A cysteine, set in a loop between a proline and an alanine, marks this site on a MOSC domain-containing protein from Pseudomonadota. The binder is a 94-residue minibinder. All structures here are computed, so every effect on binding is a prediction rather than a measurement.

Target: MTAQGVVKGVCLSATEGGVAREVSEAVATAGAGLEGDRYCAFGASAETQLTLIQIEAVNEFNEAFGTDLPATAFRRNVITEGVDLNALEGRIFTVGQVQLRGVELCEPCAYLQNLLDIPGLVKQLTHKGGLRCEILRGGVIRPGDEIGATD

Starting binder: GKKLSKEEIKELLEAILKGDEDALLELVEYHMFNEDAAIKVKSVIREFIREKGIDKEELAKIFEEVAENGKFSEDEDFKEVVYEVFVIQIFGLN

Predicted structure:
Amino acid sequence: MTAQGVVKGVCLSATEGGVAREVSEAVATAGAGLEGDRYCAFGASAETQLTLIQIEAVNEFNEAFGTDLPATAFRRNVITEGVDLNALEGRIFTVGQVQLRGVELCEPCAYLQNLLDIPGLVKQLTHKGGLRCEILRGGVIRPGDEIGATD
Amino acid sequence: GKKLSKEEIKELLEAILKGDEDALLELVEYHMFNEDAAIKVKSVIREFIREKGIDKEELAKIFEEVAENGKFSEDEDFKEVVYEVFVIQIFGLN
């Protein structure tokens, strides 16, 4: 196993339409999600349990539109650096001690474009919006945790 | 309200297949309503495609034609959303 990246931040969204907030850590529960996240539920669908986005995509977005949006504005759970999340679709990998399966790309929706009121957001973030994951083994995720492919 | 059932979404899809531009607008507006609605629209469309055995490329052509040839033909933002969200992301083309 070789480390391929690092966690830069962790965010939760507690309520529908509520402001996502950065947290110092999040508890991941296998098959359910992140404690305190609105999608966390026993028996949650694989694709709703945990989302990641690359900080590189956030930075590219801000550069393209001349904005200074914090990563929390993109409403994903885990902000990563130094890893190609699209390459993890369909694969098992780790974030610290937590084991994840990449389920599908986390594509930008029209809701996000409307919420942020930035025409062209969907086009800019298509195939760059991150990765939706199933949690296979739980644990705590913190900034600084290593991301590694287990293949 | 602002919550469409799976059956209501499938009814919109059937109407869109017949060229109904108001149905396309309603589907886009629902996808735009919140994150849960966006996830549901994607899920139901993929189920609809599987159930009907619809050629995804033909479905994409219909969506684009309805957006290009109707009362929204000069709304570039609407057409961009139709293309990026439905054709590229949900149908999985390109």

Each mutant is built from and compared with the incumbent, the best design so far. Changes always refer to binder residues.

## Mutant 1

Is E35H/K42S predicted to bind less well than the incumbent?

Result: Yes, far weaker binding is predicted, with no reliable pose. The binder's loop residue E35 forms salt bridges with target R38 and R75, while K42 in helix 3 pairs with target E104. Losing these charges is a plausible cause, though the changes cannot be judged separately.

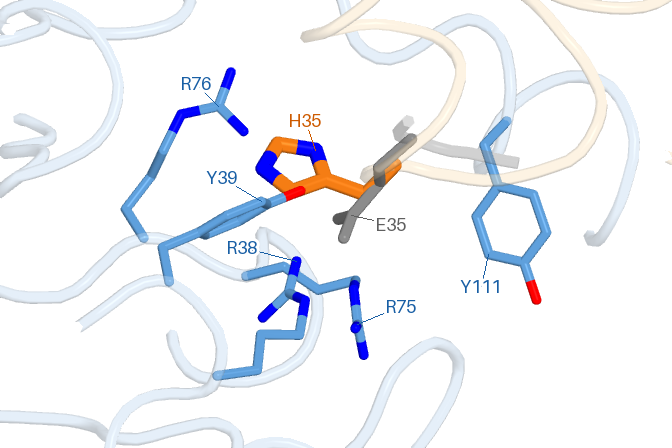
E35H near target R38, Y39, R75 and Y111, with the old side chain gray, the new one orange and target residues blue. Only one of the repeated predictions is pictured each time, with dashes for its possible hydrogen bonds; the text follows the consensus of the predictions, so the two can differ.

## Mutant 2

Consider A38V/E80K. Does it raise, lower or preserve predicted binding?

Result: It lowers it sharply, and the model finds no convincing complex. Binder A38 in helix 3 rests against target C109, and E80 in helix 5 against target K123. Valine may crowd the cysteine, or the new lysine may repel K123.

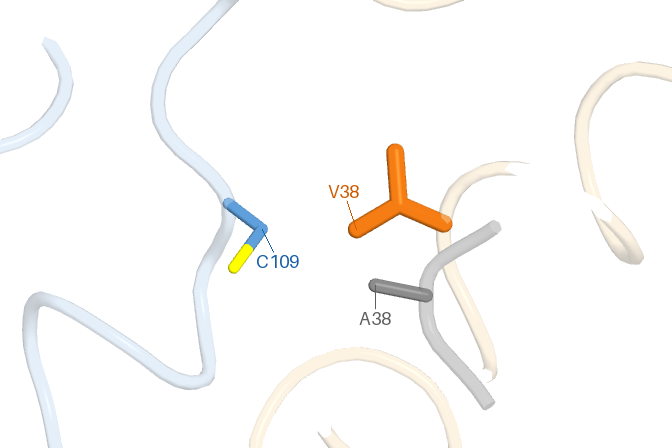
A38V beside target C109, overlaid on the earlier pose.

## Mutant 3

Is D36S/I88V modelled as a stronger binder than the incumbent, or a weaker one?

Result: It is modelled as a stronger one, and it becomes the incumbent. In helix 3, D36 bonds to target R38 and Y39 but sits near the like charge of target E16. Neutral serine gives up those bonds and hydrogen-bonds to E16, plausibly relieving repulsion. In helix 5, V88 settles against target T126, which isoleucine only grazed. Either change could be responsible.

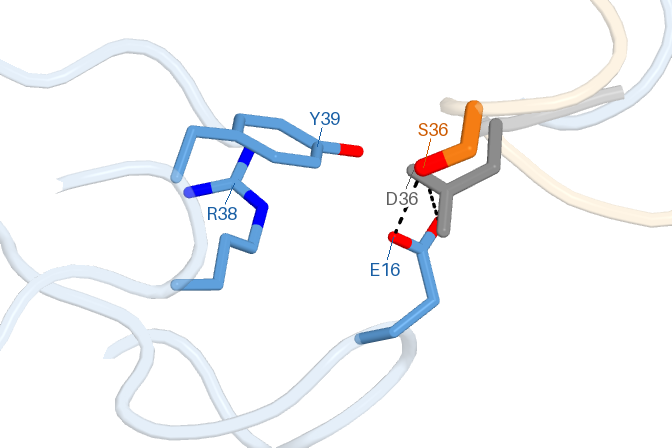
D36S among target E16, R38 and Y39.

## Mutant 4

How would H31M change the binder's predicted engagement with the target?

Result: It strengthens predicted engagement and is carried forward. H31 in helix 2 lies against target C109 and A110 and hydrogen-bonds to the A110 backbone. M31 instead makes a main-chain hydrogen bond with the backbone of target Y111. Binder M32 gains a backbone bond to target N114, and E35 bonds to the backbone of target G17. Flexible methionine may let this stretch seat better.

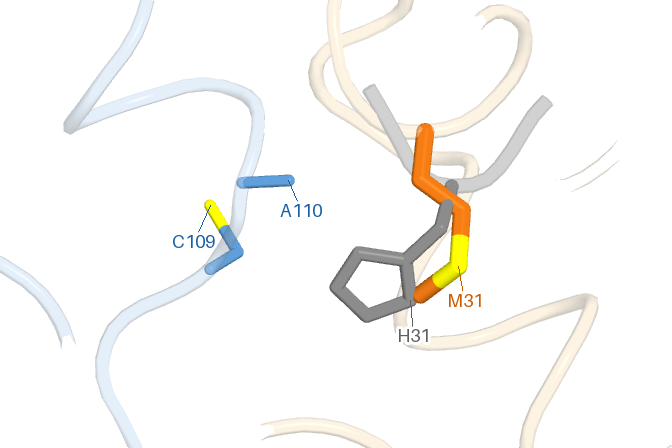
H31M beside target C109 and A110.

## Mutant 5

Any predicted binding penalty from M31F/K42T?

Result: Yes, a large one, leaving no dependable pose. A rigid ring may disturb the backbone pairing of binder residue 31 with target Y111, and threonine cannot replace the salt bridge from K42 to target E104. Their shares of the loss are unknown.

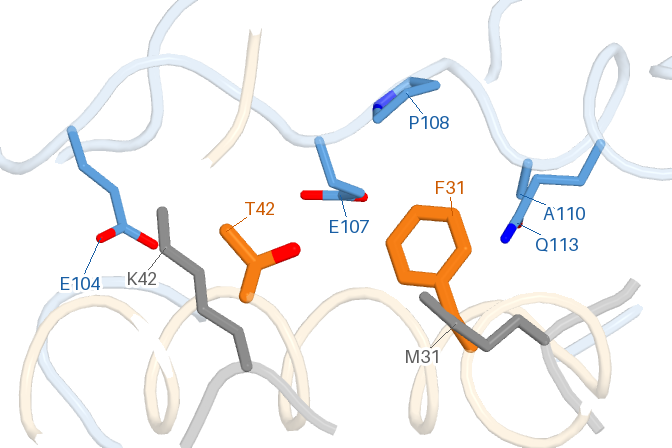
M31F/K42T with target E104, E107, P108, A110 and Q113.

## Mutant 6

What is the computed binding outcome of M32S/S36F?

Result: A reduction. In helix 2, S32 keeps methionine's contacts with target N114. F36 lies against target E16, R38 and Y39 but loses serine's hydrogen bonds to E16. That suggests a polar group suits position 36 better, although M32S may contribute.

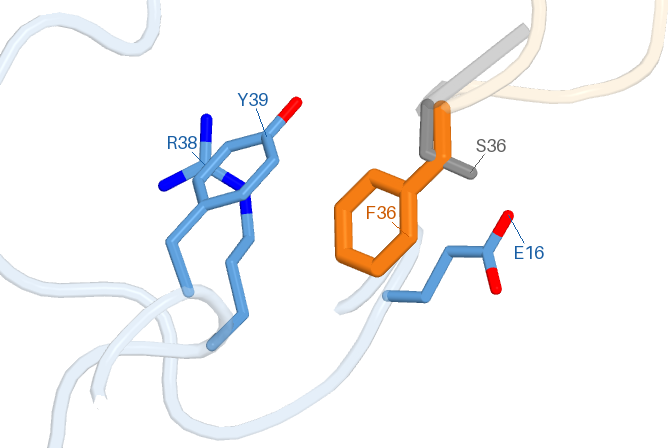
S36F among target E16, R38 and Y39.

## Mutant 7

Is M32L predicted to bind less well than the incumbent?

Result: Yes, weaker binding is predicted. Leucine retains the packing and backbone hydrogen bond with target N114, and also touches target A110. These contacts do not explain the decline.

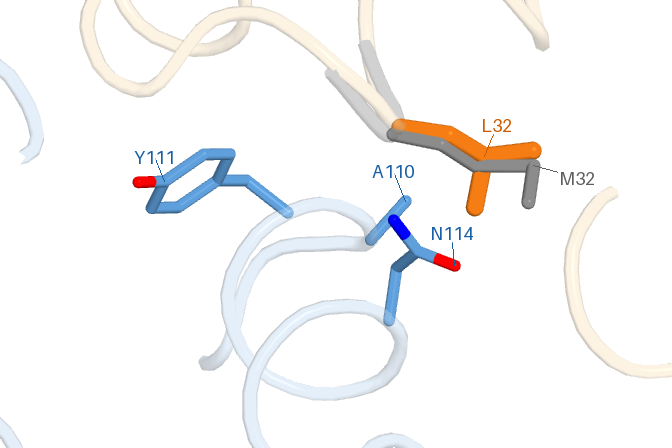
M32L near target A110, Y111 and N114.

## Mutant 8

Consider E35K/E80Y. Does predicted binding rise, fall or hold?

Result: It falls steeply, with no trustworthy pose. Lysine puts a positive charge where binder E35 pairs with target R38 and R75, making repulsion a likely cause. Tyrosine also replaces the acid beside target K123, which may add to the loss.

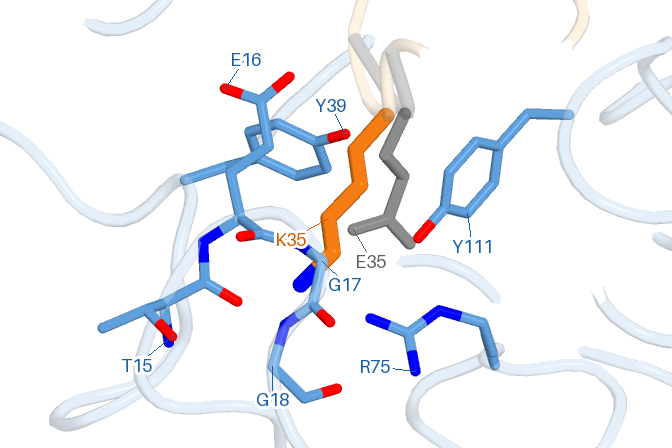
E35K overlaid on the earlier pose, near target E16, G17, R75 and Y111.

## Mutant 9

Which better describes Q89N as modelled: a stronger binder or a weaker one?

Result: Neither; it is predicted to bind about equally, and the incumbent stays. Q89 in helix 5 hydrogen-bonds to target T126 and the backbone of target P108. The shorter asparagine loses these bonds but still touches target E107. They may be dispensable, or offset by new contacts from binder V85 to target V122 and binder N94 to target H127.

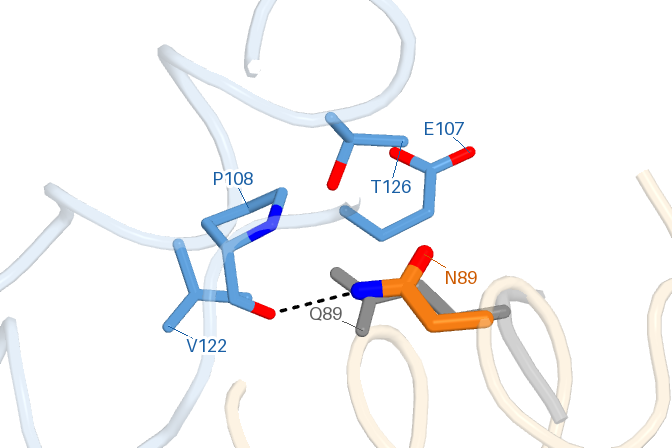
Q89N near target E107, P108, V122 and T126.

## Mutant 10

How would F33G/A38I alter modelled engagement?

Result: It weakens modelled engagement greatly, and no credible pose emerges. Binder F33 only skims target Y111 and N114, but glycine could loosen helix 2. Isoleucine, like valine earlier, may be too bulky beside target C109. Neither idea is tested alone.

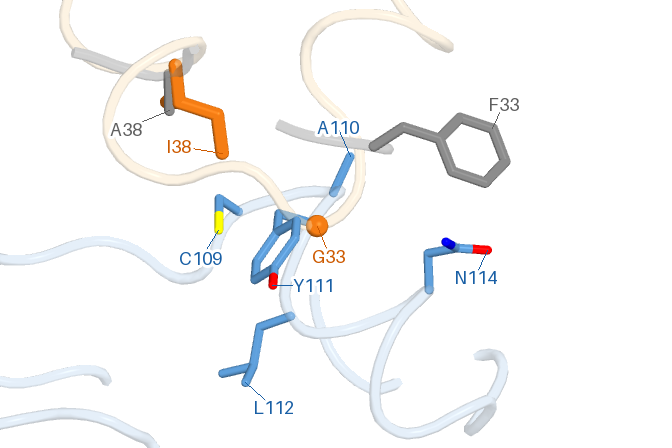
F33G/A38I overlaid on the earlier pose, near target C109, A110, Y111 and N114.

## Mutant 11

Does E35Y carry a predicted binding penalty?

Result: Yes, a severe one, with the pose no longer certain. Tyrosine cannot make glutamate's salt bridges to target R38 and R75, and may fit poorly between target E16 and Y111. This single change points to a need for the acid, consistent with the mutants containing histidine or lysine here.

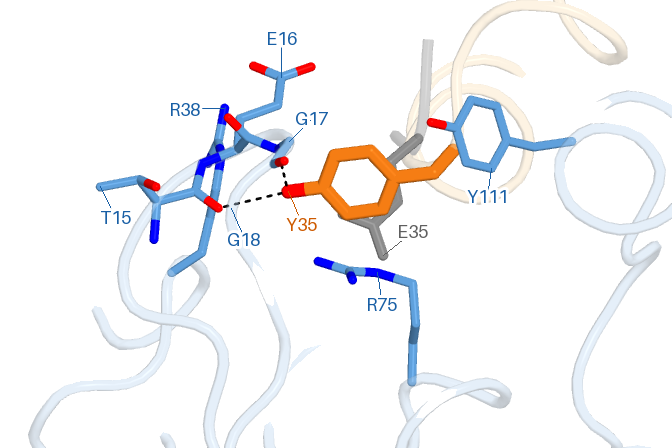
E35Y among target E16, G17, R38, R75 and Y111.

## Mutant 12

What is the expected binding outcome of D77V?

Result: No meaningful shift, so it is not kept. Valine in helix 5 packs against target P119, which aspartate hardly reaches. Binder E80 meanwhile leaves target K123 for hydrogen bonds with Q113 and the G120 backbone, so gains and losses may cancel.

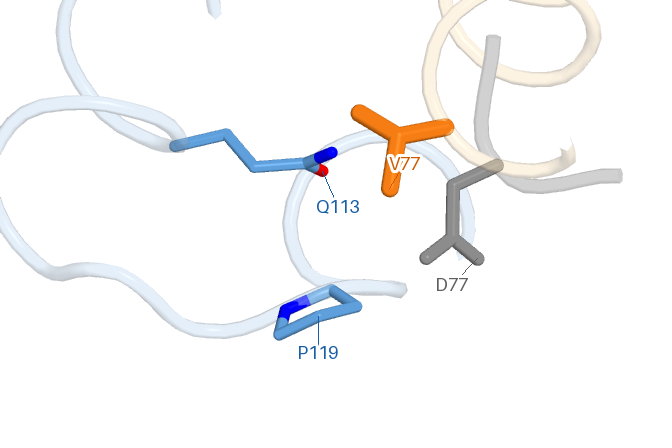
D77V near target Q113 and P119.

## Mutant 13

Is F33N/V81L predicted to bind less well than the incumbent?

Result: No, better binding is predicted, and it becomes the incumbent. Binder residue 33 remains at the fringe of target Y111 and N114. In helix 5, V81 scarcely meets the target, whereas the longer leucine reaches target A110 and V122. This nonpolar packing is a plausible source of the gain, though F33N may help.

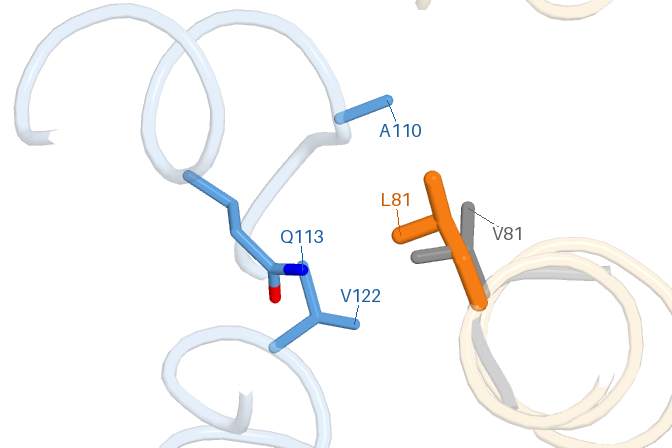
V81L near target A110, Q113 and V122.

## Mutant 14

Consider I49L. Does it raise, lower or preserve computed binding?

Result: It lowers it drastically, with no reliable pose. Binder I49 in helix 3 has no lasting contact with the target, so the interface offers no explanation. Its shape may matter to the binder's own fold.

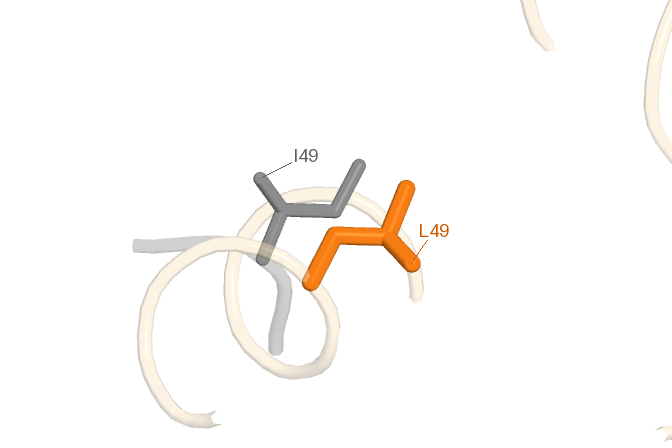
I49L overlaid on the earlier pose, with no target residue close enough to draw.

## Mutant 15

Is M32L/I49L predicted to be a stronger binder or a weaker one?

Result: A much weaker one is predicted. L32 again adds contact with target A110, L49 makes no steady target contact, and binder E84 loses its packing against target V122. Given the previous mutant, I49L is the likelier cause.

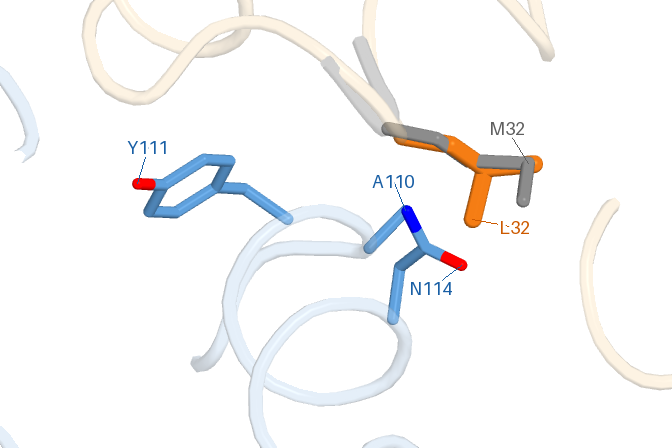
M32L, from M32L/I49L, near target A110, Y111 and N114.

## Mutant 16

How would M32L/K40S affect predicted engagement?

Result: It leaves predicted engagement about unchanged, and the incumbent stays. L32 touches target A110 and N114, while position 40 in helix 3 has no steady target contact with either side chain. Binder N33 gains a hydrogen bond to target N114, but binder L81 loses target A110, among other exchanges. K40S may offset leucine's earlier cost, though the incumbent has also changed since then.

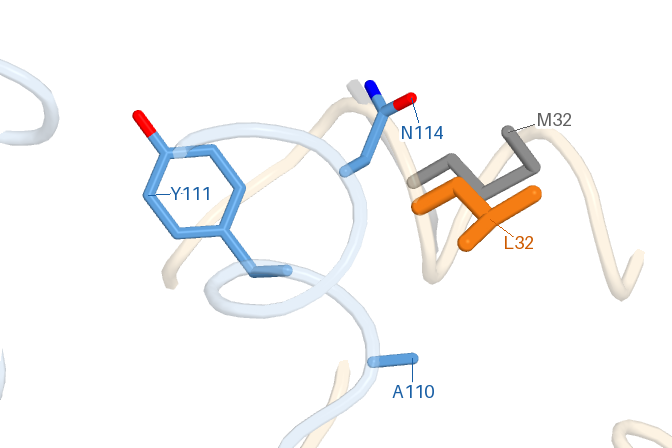
M32L, from M32L/K40S, near target A110, Y111 and N114.

## What the predictions favor

The best design is mutant 13, carrying H31M/F33N/D36S/V81L/I88V. It is predicted to bind far better than the start, with a confidently modelled interface.

Final binder: GKKLSKEEIKELLEAILKGDEDALLELVEYMMNNESAAIKVKSVIREFIREKGIDKEELAKIFEEVAENGKFSEDEDFKELVYEVFVVQIFGLN

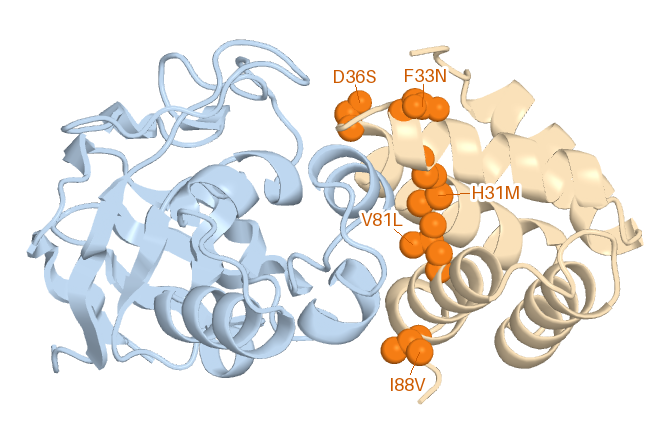
The final complex, with the target pale blue, the binder pale orange and side chains that differ from the start as orange spheres.

The predictions most clearly favor glutamate at binder position 35, facing target R38 and R75. They favor methionine at 31, whose backbone pairs with target Y111, and support keeping M32 against target N114. Evidence from paired changes suggests a small, neutral hydrogen-bonding residue at 36 beside target E16, and leucine at 81 against target A110 and V122.

Binder K42 and R46 supply positive charge to target E104, as K3 does to target E16, while binder E80 and E84 lie against target K123. None is tested alone. Positions 77 and 89 tolerate the changes tried.

The predictions argue against replacing E35 or putting leucine at 49, even though that position makes no steady target contact. More tentatively, they disfavor larger branched residues at 38 beside target C109, aromatic rings at 31 or 36, and removing the charge at 42 or the acid at 80.